The target is a winged helix-turn-helix domain-containing protein from Gammaproteobacteria.

Target sequence: MEFLDFGDMPKMTPIIGKLPKLGTNKADILMFLLSGDQPTNKQMGNKLDCVSSAARICELRQDGWLIEAHKIPYRTEMGKDVYYCKYYLMNLQDVLTHPRVQQFIEWHRKRKQ

Starting binder sequence: MREAKELLKELKKAKNNYEAQKVYKKFIKKYGSDGVNLLAHADEGKVTLENGEKMAMAFRKMKDPKLYNAFLELFELIKELQ

Modelled complex:
Amino acid sequence: MEFLDFGDMPKMTPIIGKLPKLGTNKADILMFLLSGDQPTNKQMGNKLDCVSSAARICELRQDGWLIEAHKIPYRTEMGKDVYYCKYYLMNLQDVLTHPRVQQFIEWHRKRKQ
Amino acid sequence: MREAKELLKELKKAKNNYEAQKVYKKFIKKYGSDGVNLLAHADEGKVTLENGEKMAMAFRKMKDPKLYNAFLELFELIKELQ
């Protein structure tokens, strides 16, 4: 559609990283990011039973995934200003249009059945 | 803005995905995901003298002046490398 040049932008492939092997913690964490939930390290550890989610994020970044940490400020009951981080794909909506990512999502779902 | 062509030069010097990622993160924060896709497109040699004018018109139609100017910077660099 957009590559048909009805005055539209020429087709440009979204930036994705190397797709991890299914059945690994890296694959599960990437799926968490692809869901759009913006997980914290604690949420990734709890839901995926992965104690080294930070290392997997680092590896995914090295594989080419544009992962950023979003700082969320809050005030404790004692009045201190602190923050926690949520991780997300900076170009999620573009990533979800990539055929290889769509195939990865489908295969990941089938594996979990 | 001259910053876009300097980022392409920096990207071409990147030794690995980690260094490339730093450049992509700078670009996406400034120009959005369309910008980082453009930067990657340019780095892959897909912005050429032959298609550059058509791409300029397409970017102009998007009504995003920052992105349009980024494209023009990249296109000027490509023309200079002739």

All structures and binding outcomes here are computed predictions, not measurements.

## Mutant 1: A58E

The sequence containing A58E is predicted to bind the target more loosely. In the binder's helix 4, A58 rests against target M9, whereas the glutamate mutant has no reliable bound pose. A charge probably suits this greasy neighbour poorly. The starting binder remains the current lead.

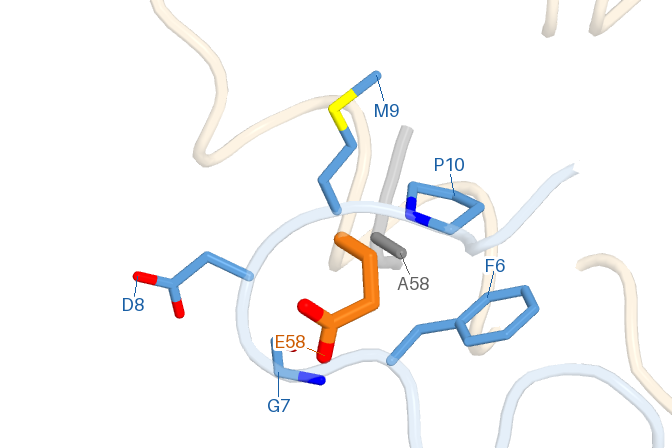
A58E beside target F6, D8, M9 and P10, with the old side chain gray, the new one orange and target residues blue. Throughout, dashed lines are the polar contacts of just the one model drawn; the text goes by what most predictions agree on, which may be fewer bonds.

## Mutant 2: Q21S

The Q21S form is predicted to grip more tightly and becomes the current lead. On helix 2, Q21 hydrogen-bonds to the target backbone at R61 and W65 and touches L66; serine instead sits against target G64. The smaller side chain may let its neighbours settle: binder Y18 gains contact with target R61, and binder N17 moves its backbone hydrogen bond from target Q62 to D63.

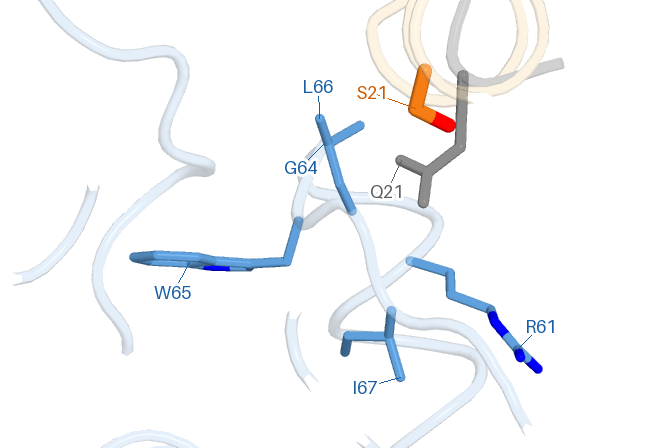
Q21S with target R61, G64, W65 and L66.

## Mutant 3: K54R

Introducing K54R leaves predicted affinity about the same. K54, on helix 4, only grazes target D8, while arginine lies against it. The charge is conserved and the closer contact brings no evident benefit, so lysine stays.

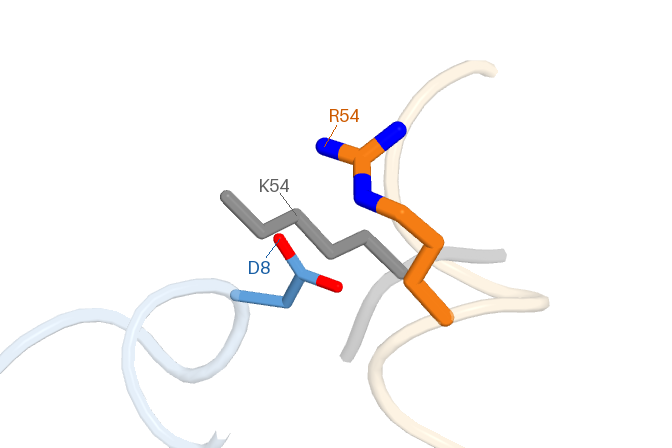
K54R beside target D8.

## Mutant 4: Y18L

With Y18L, modelled binding is looser, and the swap is dropped. The helix 2 tyrosine spans target R61 and Q62, but leucine reaches only R61, and binder S21 loses target G64. A broad ring seems to cover these long polar side chains better.

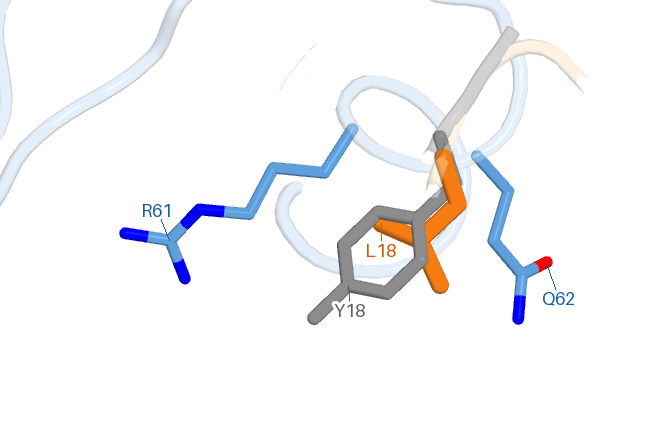
Y18L with target R61 and Q62.

## Mutant 5: Y18T+N37H

The Y18T+N37H form has a far weaker predicted grip and is set aside. It removes the ring lying on target R61 and Q62, along with the helix 3 asparagine that touches target M12 and hydrogen-bonds to D94. No dependable pose emerges, and either swap could be responsible.

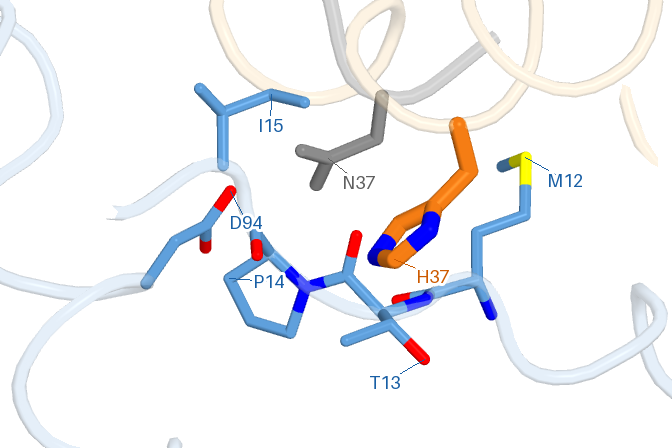
N37H laid onto the earlier design's pose, near target M12, I15 and D94.

## Mutant 6: D43L+A58K

Introducing D43L+A58K lowers computed affinity, so neither is kept. Position 43 on helix 3 makes no lasting target contact before or after. Lysine at 58 meets target F6 instead of M9, while binder I28 and A40 lose target N91 and I15, respectively. This rearrangement may be the cost, though the swaps cannot be judged separately.

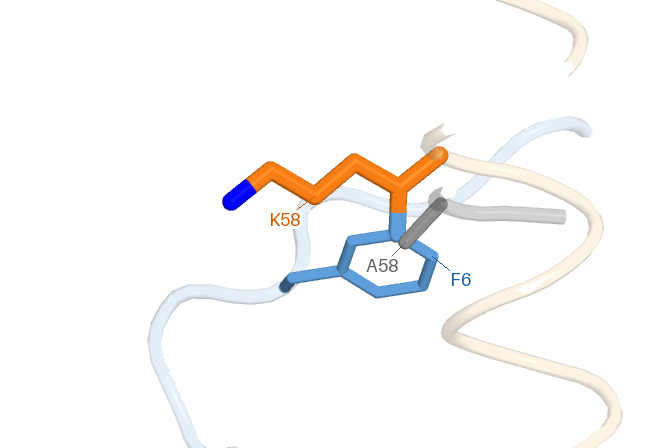
A58K near target F6, with the old binder laid onto the new pose.

## Mutant 7: S33L+V36H

The sequence containing S33L+V36H is expected to bind far more loosely and is discarded. On helix 3, S33 skims target M90, N91 and D94, and V36 skims target I15 and L66. The mutant finds no convincing placement, perhaps because one or both larger side chains crowd the interface.

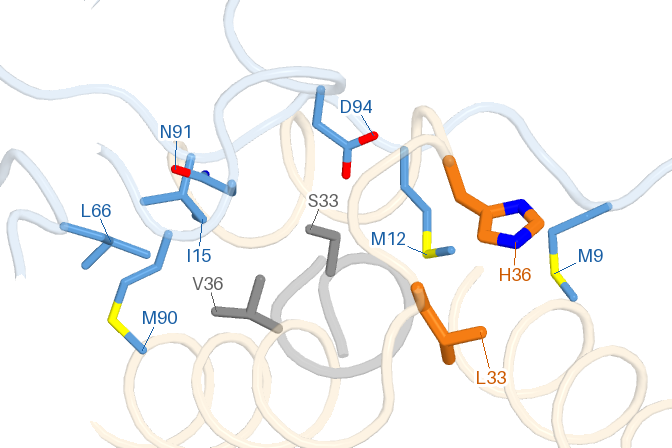
S33L+V36H laid onto the earlier design's pose, near target I15, L66, M90, N91 and D94.

## Mutant 8: N17A

The N17A form grips more tightly in the model and becomes the current lead. Alanine gives up the hydrogen bond from helix 2 to the target's D63 backbone and only brushes that region, while binder V36 regains target I15. A polar contact may not repay the cost of shedding water and holding a side chain still.

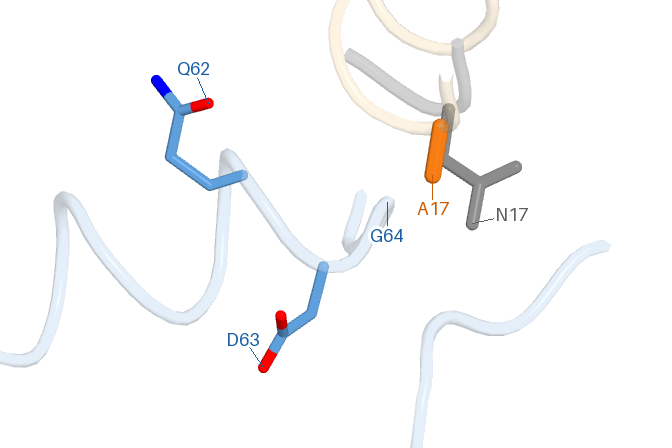
N17A with target Q62, D63 and G64.

## Mutant 9: I28K

Introducing I28K sharply lowers predicted affinity. I28, on helix 2, nestles against target M90 and N91; with lysine, the binder's placement is uncertain. Burying a charge against methionine is a likely penalty, and isoleucine is retained.

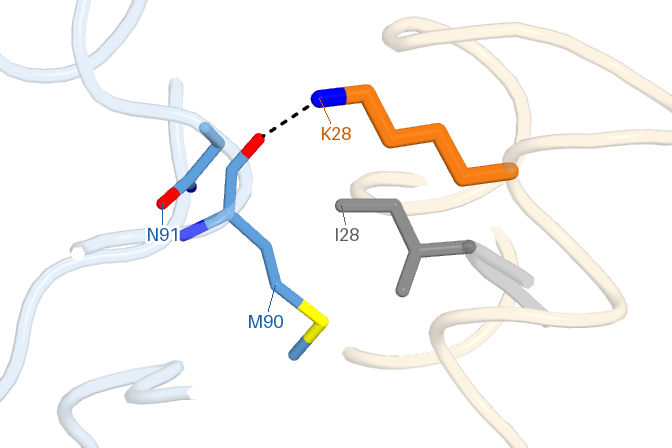
I28K with target M90 and N91.

## Mutant 10: S21Q

The sequence containing S21Q is predicted to bind about as tightly, so serine stays. The restored glutamine touches target R61 and L66 as well as G64, without its former backbone hydrogen bonds. Serine's earlier advantage may therefore have depended on binder N17, which is now alanine.

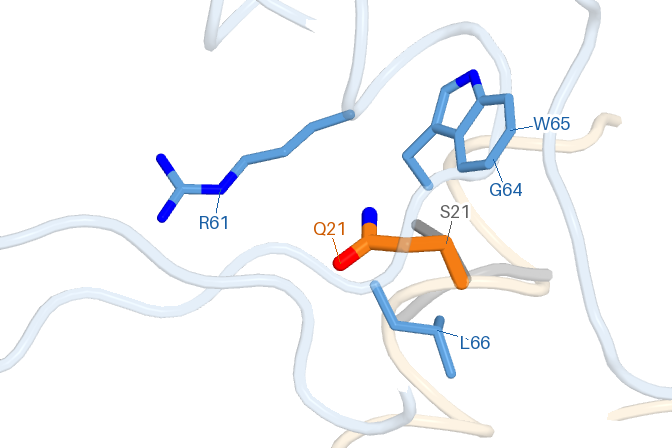
S21Q with target R61, G64, W65 and L66.

## Mutant 11: L38E+E44I

The L38E+E44I form is predicted to grip far less tightly and is not adopted. On helix 3, L38 lightly touches target M12, and E44 has no consistent target partner. The mutant lacks a trustworthy pose. Charge near the methionine could be harmful, but these sparse contacts cannot assign the loss to either swap.

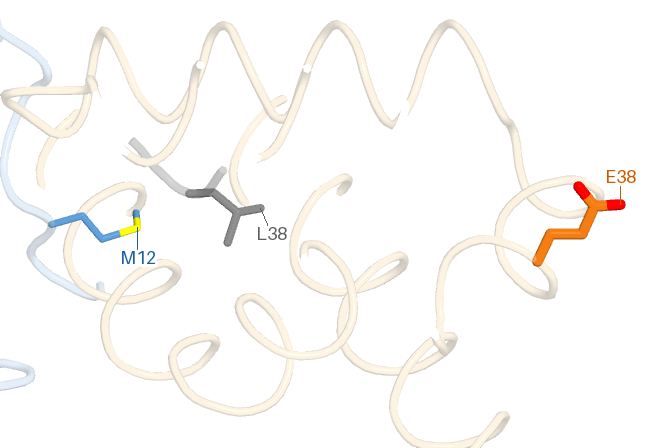
L38E laid onto the earlier design's pose, beside target M12.

## Mutant 12: D34K

Introducing D34K raises predicted affinity, and this mutant becomes the current lead. The helix 3 aspartate sits close to another negative charge, target D94. Lysine makes only glancing contact with target E2, so relief of repulsion is a plausible explanation. A new salt bridge between binder K54 and target D8 may also help.

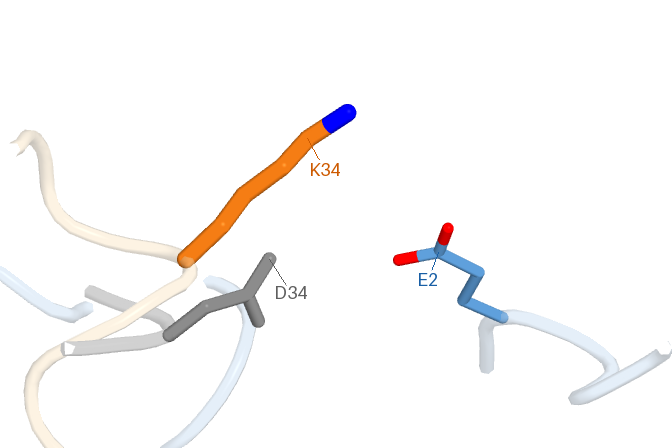
D34K near target E2.

## Mutant 13: Y18H

With Y18H, the binder is expected to hold more loosely, so tyrosine stays. Histidine keeps target Q62 but loses R61, the reverse of leucine. Together, the two mutants suggest that this position needs to cover both.

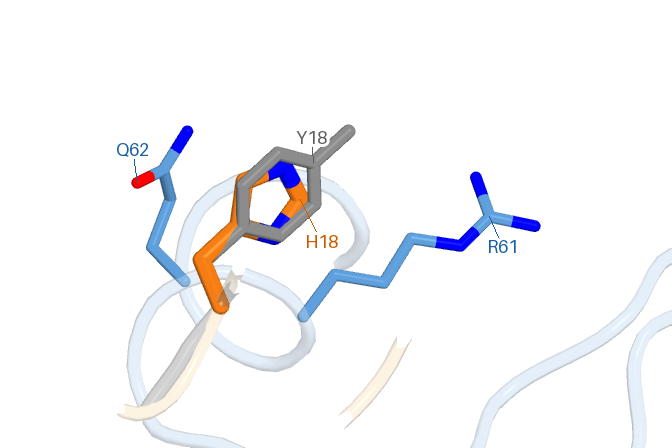
Y18H with target R61 and Q62.

## Mutant 14: V36S

The V36S form grips about as tightly in the model and is not carried forward. Valine leans on target I15, whereas serine just brushes target I15, N91 and D94. The valine contact appears dispensable when the replacement is small.

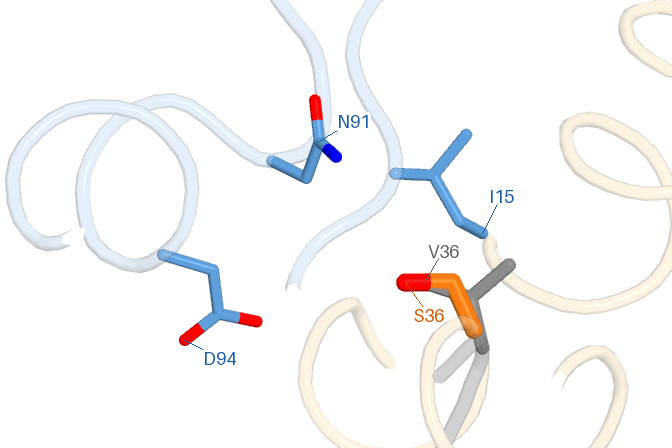
V36S with target I15, N91 and D94.

## Mutant 15: H41F+A58Y

Introducing H41F+A58Y raises computed affinity, and both swaps join the current lead. Phenylalanine on helix 3 keeps histidine's partners, target P10 and M12, and tyrosine on helix 4 keeps target M9. Binder M55 also gains M9, although K54 loses its salt bridge to target D8. The new rings probably cover this nonpolar stretch better, but neither can be credited alone.

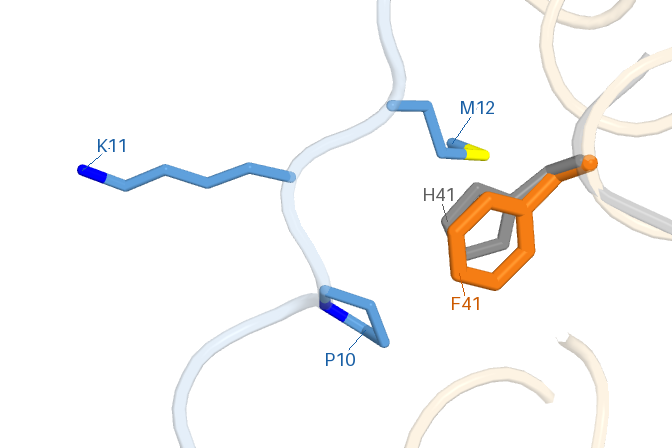
H41F with target P10, K11 and M12.

## Mutant 16: L38K

The sequence containing L38K is predicted to bind far more loosely and is dropped. Leucine's faint contact with target M12 hardly explains why the mutant has no well-defined pose. Both mutants with a charge here fare badly, suggesting that the site needs a nonpolar residue, possibly for the binder's own packing.

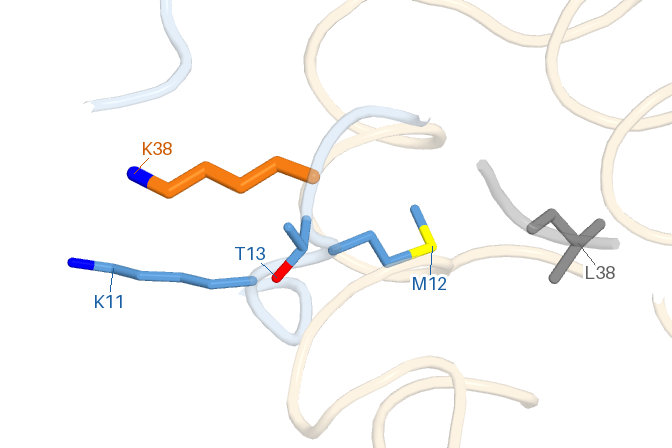
L38K laid onto the earlier design's pose, near target K11, M12 and T13.

## Mutant 17: Y24W

The Y24W form has a much weaker predicted grip. Y24, on helix 2, lies against target I15 and L66, and tryptophan leaves the binding arrangement unresolved. Its larger double ring may not fit this hydrophobic spot, so tyrosine is kept.

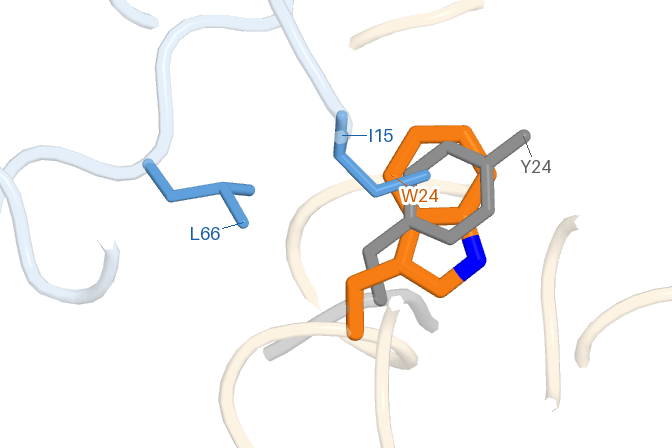
Y24W with target I15 and L66.

## Mutant 18: L38I

Introducing L38I roughly preserves predicted affinity, leaving the current lead unchanged. Isoleucine meets target M12 more fully than leucine does, and binder N37 also gains that contact. The tie supports the idea that nonpolar character matters more here than exact shape.

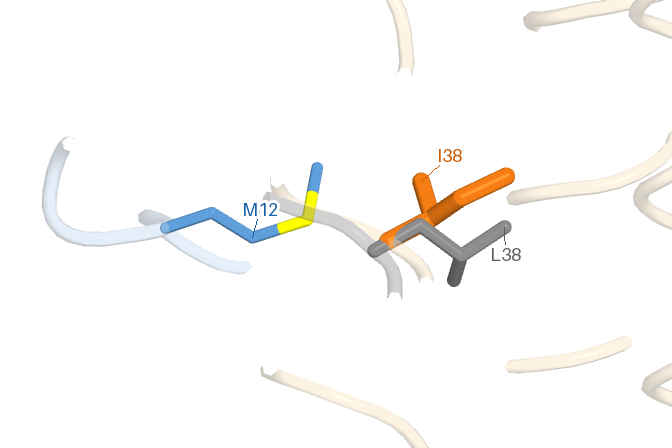
L38I beside target M12.

## What the predictions favor

The best design carries N17A+Q21S+D34K+H41F+A58Y and is predicted to bind far better than the start, with a confidently modelled interface.

Final binder sequence: MREAKELLKELKKAKNAYEASKVYKKFIKKYGSKGVNLLAFADEGKVTLENGEKMAMYFRKMKDPKLYNAFLELFELIKELQ

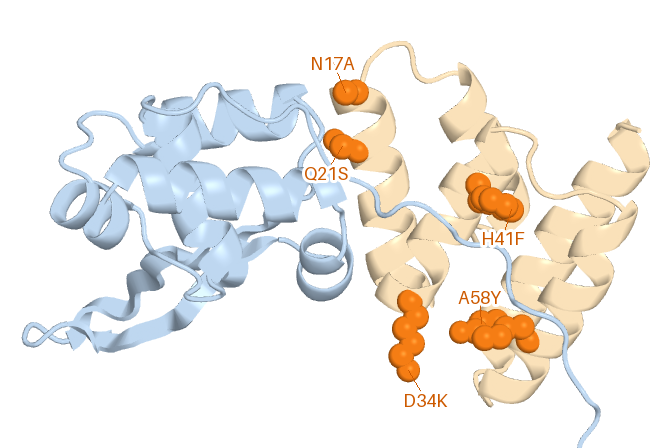
The final complex, with the target pale blue, the binder pale orange and side chains that differ from the start as orange spheres.

The predictions favor nonpolar coverage of two target regions. On binder helix 2, Y24 covers target I15 and L66, and I28 meets target M90. From helices 3 and 4, aromatic F41, Y58 and F59 join M55 and M57 over the target's F6, M9, P10 and M12.

Around these patches, the models prefer tyrosine at binder position 18 to span target R61 and Q62, alanine over asparagine at 17, lysine over aspartate at 34, and leucine or isoleucine at 38. Binder K25 and K29 form salt bridges with target E68, and binder N37 hydrogen-bonds to target D94 and the I15 backbone, though none of the three is tested alone. In the backgrounds tried, binder position 21 accepts serine or glutamine once 17 is alanine, 36 accepts valine or serine, and 54 accepts lysine or arginine.

The predictions argue against lysine at binder position 28, charge at 38 or 58, an acid near target D94, a smaller residue at binder position 18, tryptophan at 24, and enlarging 33 and 36 together.